Engineer: The target is a BadM/Rrf2 family transcriptional regulator: MKLTRYTDYALRVIIYLGSRDDGLSSIAEISALYDISRNNLMKVVQDLAHLGYVEAIRGRSGGIRLGRPARDINLGTLIRHTEKNQKLVDCTQCVIAPVCGLPGVLSEATRAFFAVLDKYTLADLLVQRRHFNDLLIFSDQ

The starting nanobody, numbered sequentially rather than by an antibody scheme, is: QLQLVESGGGLVQAGGSMRLSCAASRNIGGLIMGWHRQAPGKQRELVAKIDGSITDYADSVKGRFTISRDNTKNTVYLQMNSLKVEDTAVYYCAAAPPLSSKVYWGQGTQVTVSS

Folding the sequences together gives this model.
């Protein structure tokens, strides 16, 4: 199972903003650090701001930051928002779709997937990402 | 995209002190910053890292070296006290965004500790 590119970008934005101790960030800043186009990030940030995960502050000294504490950002809820209309299979062209039980089974699997994510917050993820970065980036050379 | 420039290296006598600086071309507030060193013929090793307010050090430098950051100047520092001949190496500044395999490196600055 693979999350969308949109969800990947949304998670990188949220994790980056949650990793900051202070201040505001810009879309240009995140675009440069993660090598993601500004157009794609602008759309993602606008949607996250509409949903309240990001606060956008306009003006000369403006920027973006988390719109609520990391402990209050549920991963299951966030990913449901970023994975709008998520389906595991496309049954529109399947000849057995009218009698196939596969959509019902996959719906159960999808509920189980999100039930696991519902147990975690961004704060939990920020703790785990430190171990990941230590293993990947600053170990061995 | 992100450029790191080290400064402050040079020659110092054993027991002396030196401060390295790493100037970043962009804001470093959300980045994991670190110092590595590489002595001739040896592998590059982590010396110190800073992630937010959390610092970590190699055992060989604990109590002698201090990493710090000034986010308003986009600069990371390594204060090196009680220097030993074995601290002689090229020191590299490193930066990584969270959950990224991309590590940004500086060009390095030579530190030579003479006895």
């Amino acid at each position: 199972m693979k999350l969308t590119r949109y969800t990947d970008y949304a998670l990188r934005v949220i994790i980056y903003l949650g990793s900051r101790d202070d201040g505001l960030s810009s879309i240009a800043e995140i675009s440069a650090l993660y090598d993601i186009s500004r157009n794609n990030l602008m759309k993602v940030v606008q949607d996250l701001a509409h949903l309240g995960y990001v606060e956008a502050i306009r003006g000369r000294s403006g920027g973006i930051r988390l719109g609520r504490p990391a402990r209050d950002i549920n991963l299951g809820t966030l990913i449901r928002h970023t994975e709008k209309n998520q389906k595991l299979v496309d049954c529109t062209q399947c000849v057995i779709a009218p009698v196939c039980g596969l959509p019902g089974v996959l719906s159960e699997a999808t509920r189980a997937f999100f039930a696991v994510l519902d147990k975690y917050t961004l704060a939990d993820l920020l703790v785990q990402r430190r171990h990941f970065n230590d293993l990947l980036i600053f170990s061995d050379q | 995209q992100l450029q790191l420039v080290e400064s402050g290296g040079g020659l110092v006598q054993a027991g002396g002190s030196m401060r390295l600086s790493c100037a970043a071309s962009r804001n470093i507030g959300g980045l994991i910053m670190g110092w590595h060193r590489q002595a001739p013929g040896k592998q590059r090793e982590l010396v110190a890292k800073i992630d937010g307010s959390i610092t970590d050090y190699a055992d060989s430098v604990k109590g002698r070296f201090t990493i710090s950051r000034d986010n308003t100047k986009n600069t990371v520092y390594l204060q090196m006290n009680s220097l030993k001949v074995e601290d002689t190496a090229v020191y590299y500044c490193a930066a990584a965004p969270p959950l990224s395999s991309k590590v940004y490196w500086g060009q390095g600055t030579q530190v030579t500790v003479s006895s």

Every structure and binding outcome here comes from computation, not measurement.

What does G30→A do in the binder's CDR1?

Analyst: It is predicted to boost binding. Glycine only grazes target Y16, S19 and R20, whereas alanine rests against them, so its methyl group probably fills a small gap. Elsewhere, binder L2 meets target L33, binder K49 meets target D134, and binder N71 hydrogen-bonds to target D21. A30 joins the parent sequence, on which the next edit is made.

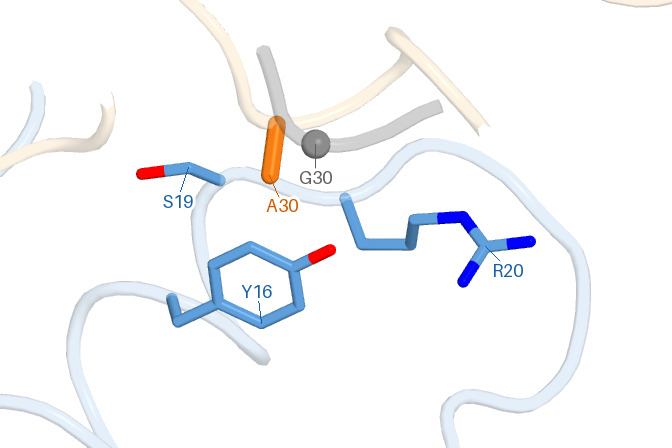
G30→A, with the old residue in gray, the new one in orange and target Y16, S19 and R20 in blue. Throughout, dashed lines are the polar contacts of just the one model drawn; a bond that most other predictions lack is treated as absent in the text.

Engineer: What about G29→F next door?

Analyst: Predicted affinity decreases. Glycine brushes target S19, R20 and D21, and the new ring lies against R20 and D21. However, the binder shifts, losing its D51 salt bridge to target R130 and its N71 hydrogen bond to target D21. The ring may be too bulky for this polar loop.

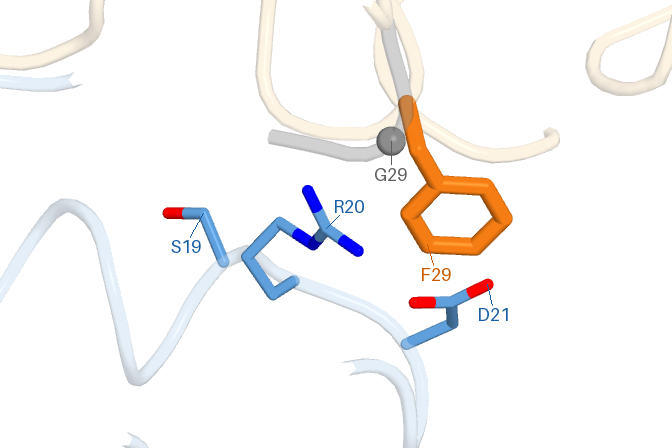
G29→F beside target S19, R20 and D21.

Engineer: How does P98→F fare in CDR3?

Analyst: The predicted effect is strongly negative. Proline sits against target I15, Y16 and R129, with a backbone hydrogen bond to Y34. Phenylalanine keeps most of that and reaches target L125, F132 and N133, but gives up Y16, and binder D51 loses its bridge to target R130. The added reach apparently cannot replace proline's compact shape and constrained backbone.

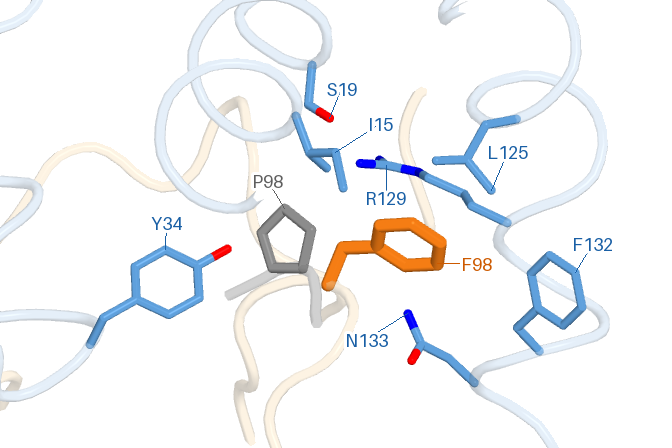
P98→F among target I15, Y34, L125, R129, F132 and N133.

Engineer: And L31→I in CDR1?

Analyst: That is predicted to be very damaging. Leucine leans on target L33, and with isoleucine the binder cannot be placed reliably. The two are equally large and similarly hydrophobic, which suggests that shape matters, since isoleucine branches closer to the backbone.

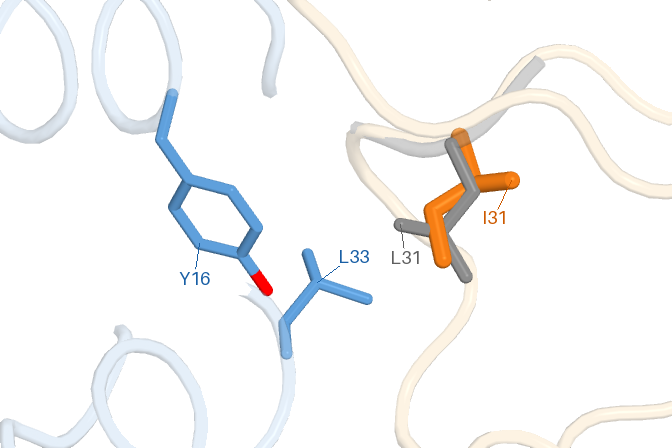
L31→I near target Y16 and L33.

Engineer: What happens with V103→H in CDR3?

Analyst: It is predicted to be tolerated, with no clear gain. Valine touches target I137, and histidine adds F138, which binder A94 and A96 now also meet. A wider set of contacts need not mean a better design, and the parent sequence keeps valine.

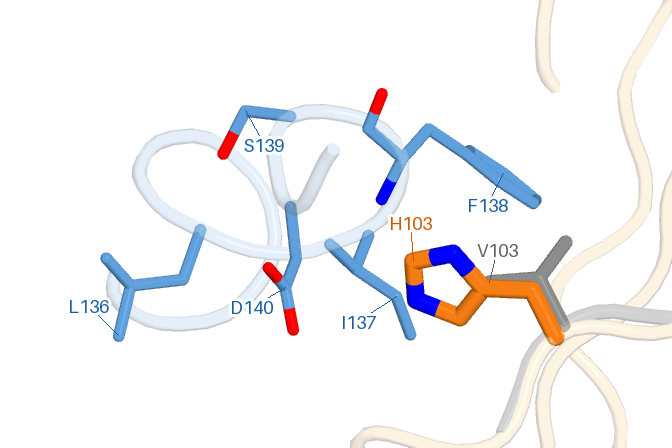
V103→H alongside the target stretch from L136 to D140.

Engineer: What does the candidate with L99→D show?

Analyst: Predicted affinity decreases sharply. This CDR3 leucine lies against target I15 while its backbone hydrogen-bonds to target R12. Aspartate yields no dependable binding arrangement. A likely reason is that it replaces a hydrophobic contact with a charge that is costly to remove from water.

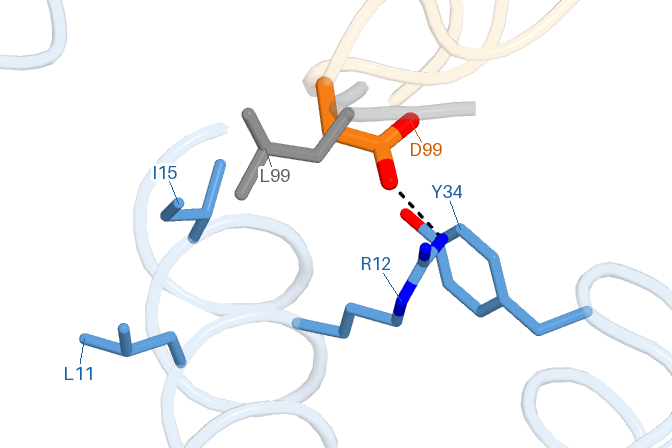
L99→D with target L11, R12, I15 and Y34.

Engineer: How about P98→Y?

Analyst: It is predicted to diminish binding greatly. The modelled complex is too uncertain to say what replaces proline's contacts with target I15, Y16 and R129. Both aromatic substitutions fare badly, supporting the inference that this site suits a small, rigid residue.

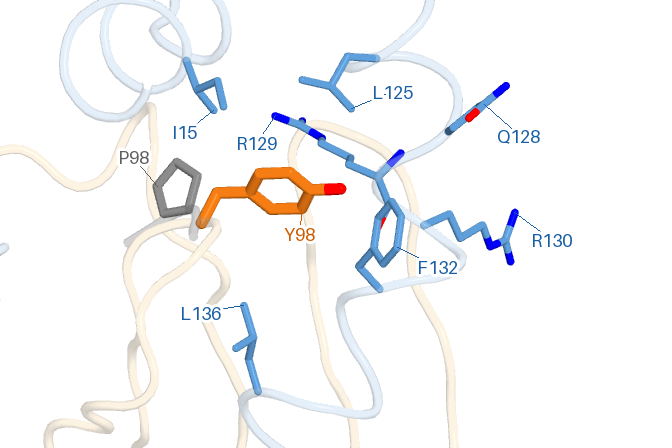
P98→Y amid target I15, L125, R129 and F132.

Engineer: In CDR2, what does G52→N do?

Analyst: Predicted affinity is essentially unchanged. Glycine has no consistent partner, and asparagine only skims target S19 and R129, while binder L99 picks up target F132. The position seems peripheral, and the edit is not kept.

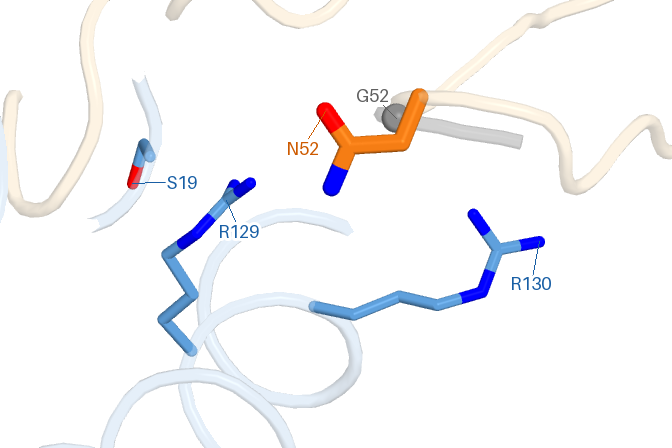
G52→N near target S19, R129 and R130.

Engineer: And S100→I in CDR3?

Analyst: The predicted effect is negative. Serine lightly touches target R12 and Y34, whereas isoleucine settles against target L136. Binder L99 gains contact with target R12, but binder N71 loses its hydrogen bond to target D21. These exchanges do not clearly explain the decline.

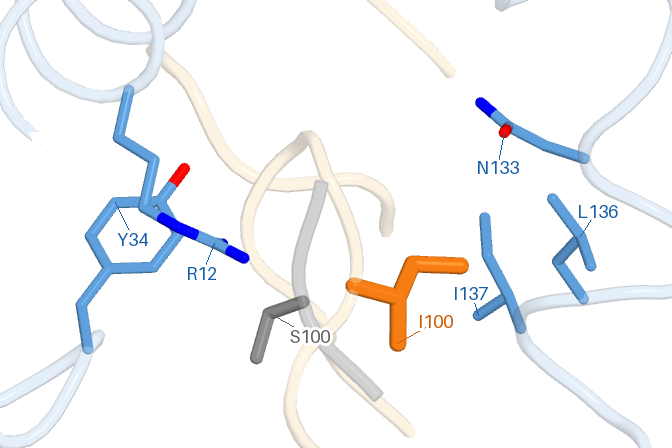
S100→I with target R12, Y34 and L136.

Engineer: What comes of R26→N in CDR1?

Analyst: The predicted effect is neutral. Arginine hardly reaches target E29 and A32, while asparagine contacts E29 and hydrogen-bonds to its backbone. That gain may be offset as binder K49 parts from target D134 and binder P98 from target I15. The parent sequence retains arginine.

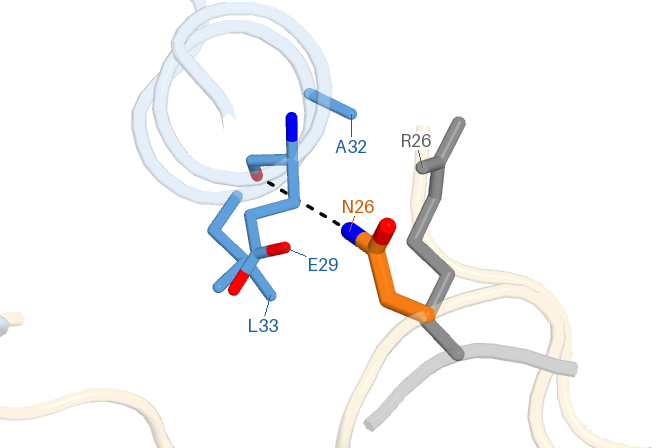
R26→N beside target E29, A32 and L33.

Engineer: What about L31→N?

Analyst: A large decrease in affinity is predicted. Where leucine contacts target L33, asparagine leaves the binder without a trustworthy placement. A shorter, polar side chain is presumably a poor substitute in a contact between leucines.

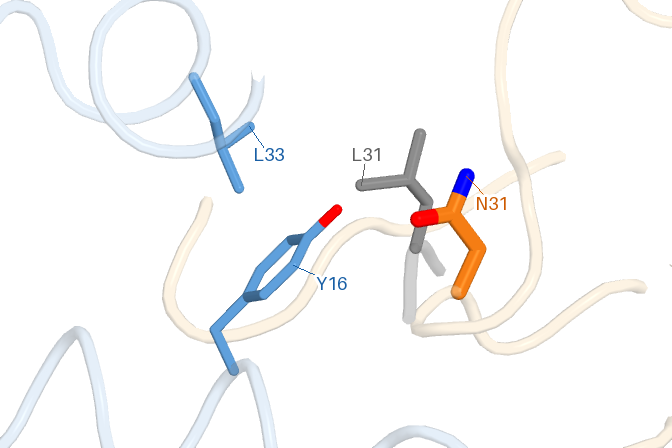
L31→N with target Y16 and L33.

Engineer: And its neighbor, I32→M?

Analyst: Predicted binding stays about level. Either side chain rests on target N133, suggesting some latitude in shape. Binder K49 loses target D134, and binder P98 loses target I15 and R129, without an evident net cost. This edit is not carried forward.

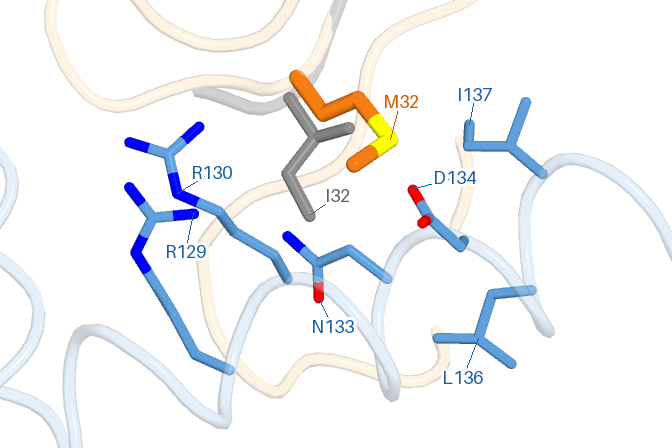
I32→M near target R129, N133 and D134.

Engineer: How does G34→Q in CDR1 fare?

Analyst: It is predicted to be advantageous. Glycine makes no lasting contact, but glutamine lies against target F138 and hydrogen-bonds to the backbone of L136 and F138. Binder K49 also bonds to the backbone of target N133 and D134, and binder L46 meets target I137, although binder D51 loses its bridge to target R130. Loops often leave backbone groups free to pair, so the amide plausibly helps anchor the target's tail. Q34 joins A30 in the parent sequence.

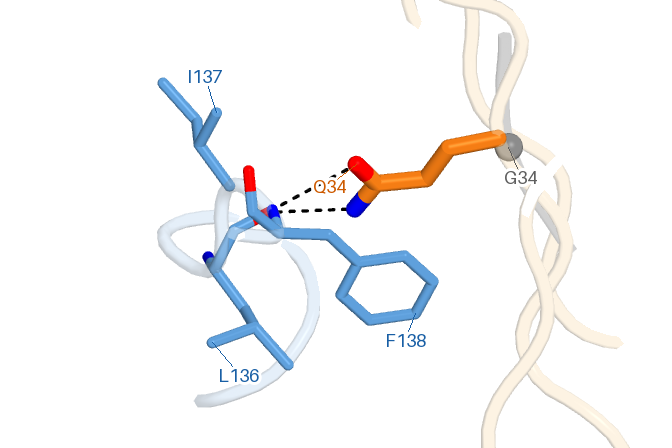
G34→Q alongside target L136, I137 and F138.

Engineer: On that parent sequence, what does L31→F do?

Analyst: It is predicted to diminish binding. Phenylalanine still meets target L33, but the binder repositions. Its L2 leaves target L33, its I32 leaves target F138, and its Q34 loses the hydrogen bond to target L136. Gains such as a salt bridge from binder K49 to target D134 apparently do not compensate for accommodating the larger ring.

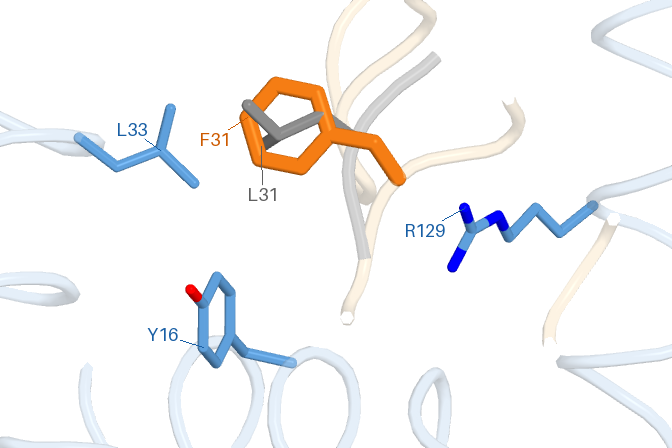
L31→F with target Y16, L33 and R129.

Engineer: What about G29→S?

Analyst: Predicted affinity increases. Glycine makes only glancing contact with target S19 and R20, while serine hydrogen-bonds to R20 and the backbone of D21, and nestles against D21. Binder D51 adds a backbone hydrogen bond to target R130. Unlike phenylalanine, a small polar side chain seems to engage this loop without displacing the binder. S29 enters the parent sequence.

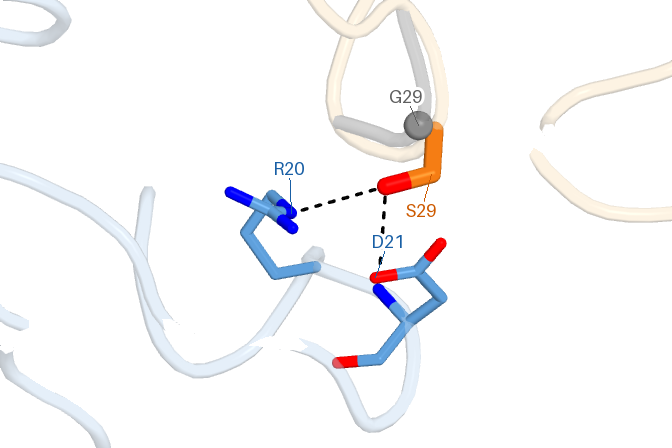
G29→S beside target R20 and D21.

Engineer: And L99→R in CDR3?

Analyst: It is predicted to be severely damaging. Leucine fits against target R12 and I15, with a backbone hydrogen bond to R12, and the arginine candidate has no reliably modelled complex. Repulsion from target R12 could contribute, but aspartate also fares badly, so loss of the hydrophobic fit is the simpler inference.

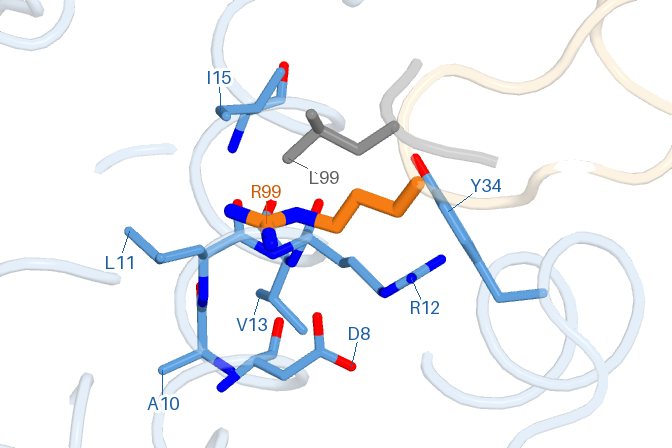
L99→R laid onto the parent sequence's pose, near target R12, I15 and Y34.

Engineer: Which candidate is best overall?

Analyst: The one carrying G29→S + G30→A + G34→Q. Its predicted binding is far better than the starting design's, with moderate confidence in the modelled interface. Its sequence is: QLQLVESGGGLVQAGGSMRLSCAASRNISALIMQWHRQAPGKQRELVAKIDGSITDYADSVKGRFTISRDNTKNTVYLQMNSLKVEDTAVYYCAAAPPLSSKVYWGQGTQVTVSS

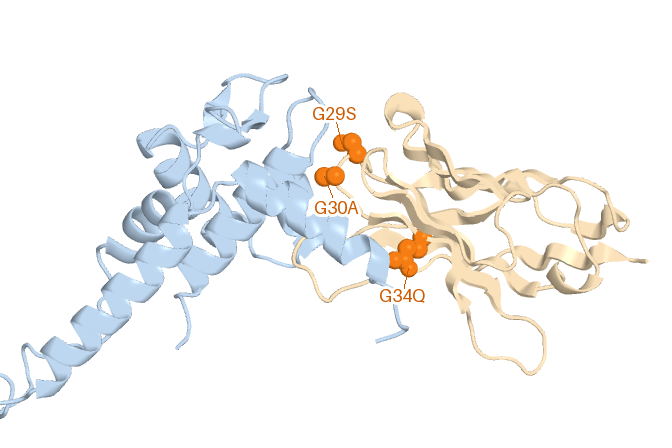
The final complex, with the target pale blue, the binder pale orange and the side chains from G29→S + G30→A + G34→Q as orange spheres.

Engineer: What does this target want from a binder?

Analyst: The predictions favor a closely fitted hydrophobic center: binder L31 against target L33, binder P98 against target I15 and R129, and binder L99 against target R12 and I15. Around it, they favor giving certain CDR1 glycines a suitable side chain. That means a small hydrogen-bonding one at 29 for target R20 and D21, a methyl at 30 for target Y16, S19 and R20, and a long amide at 34 for the backbone of target L136 and F138.

In the final model, binder P97 and Y104 also engage target L33, and binder H36 and W105 flank target F138. Binder R44, D51 and K102 form salt bridges with target D140, R129 and D35, respectively. No edit tests these positions.

The substitutions tried at binder 26, 32, 52 and 103 make little predicted difference. The predictions disfavor aromatic rings at 29, 31 and 98, either charge at 99, isoleucine at 100, and isoleucine or asparagine in place of leucine at 31.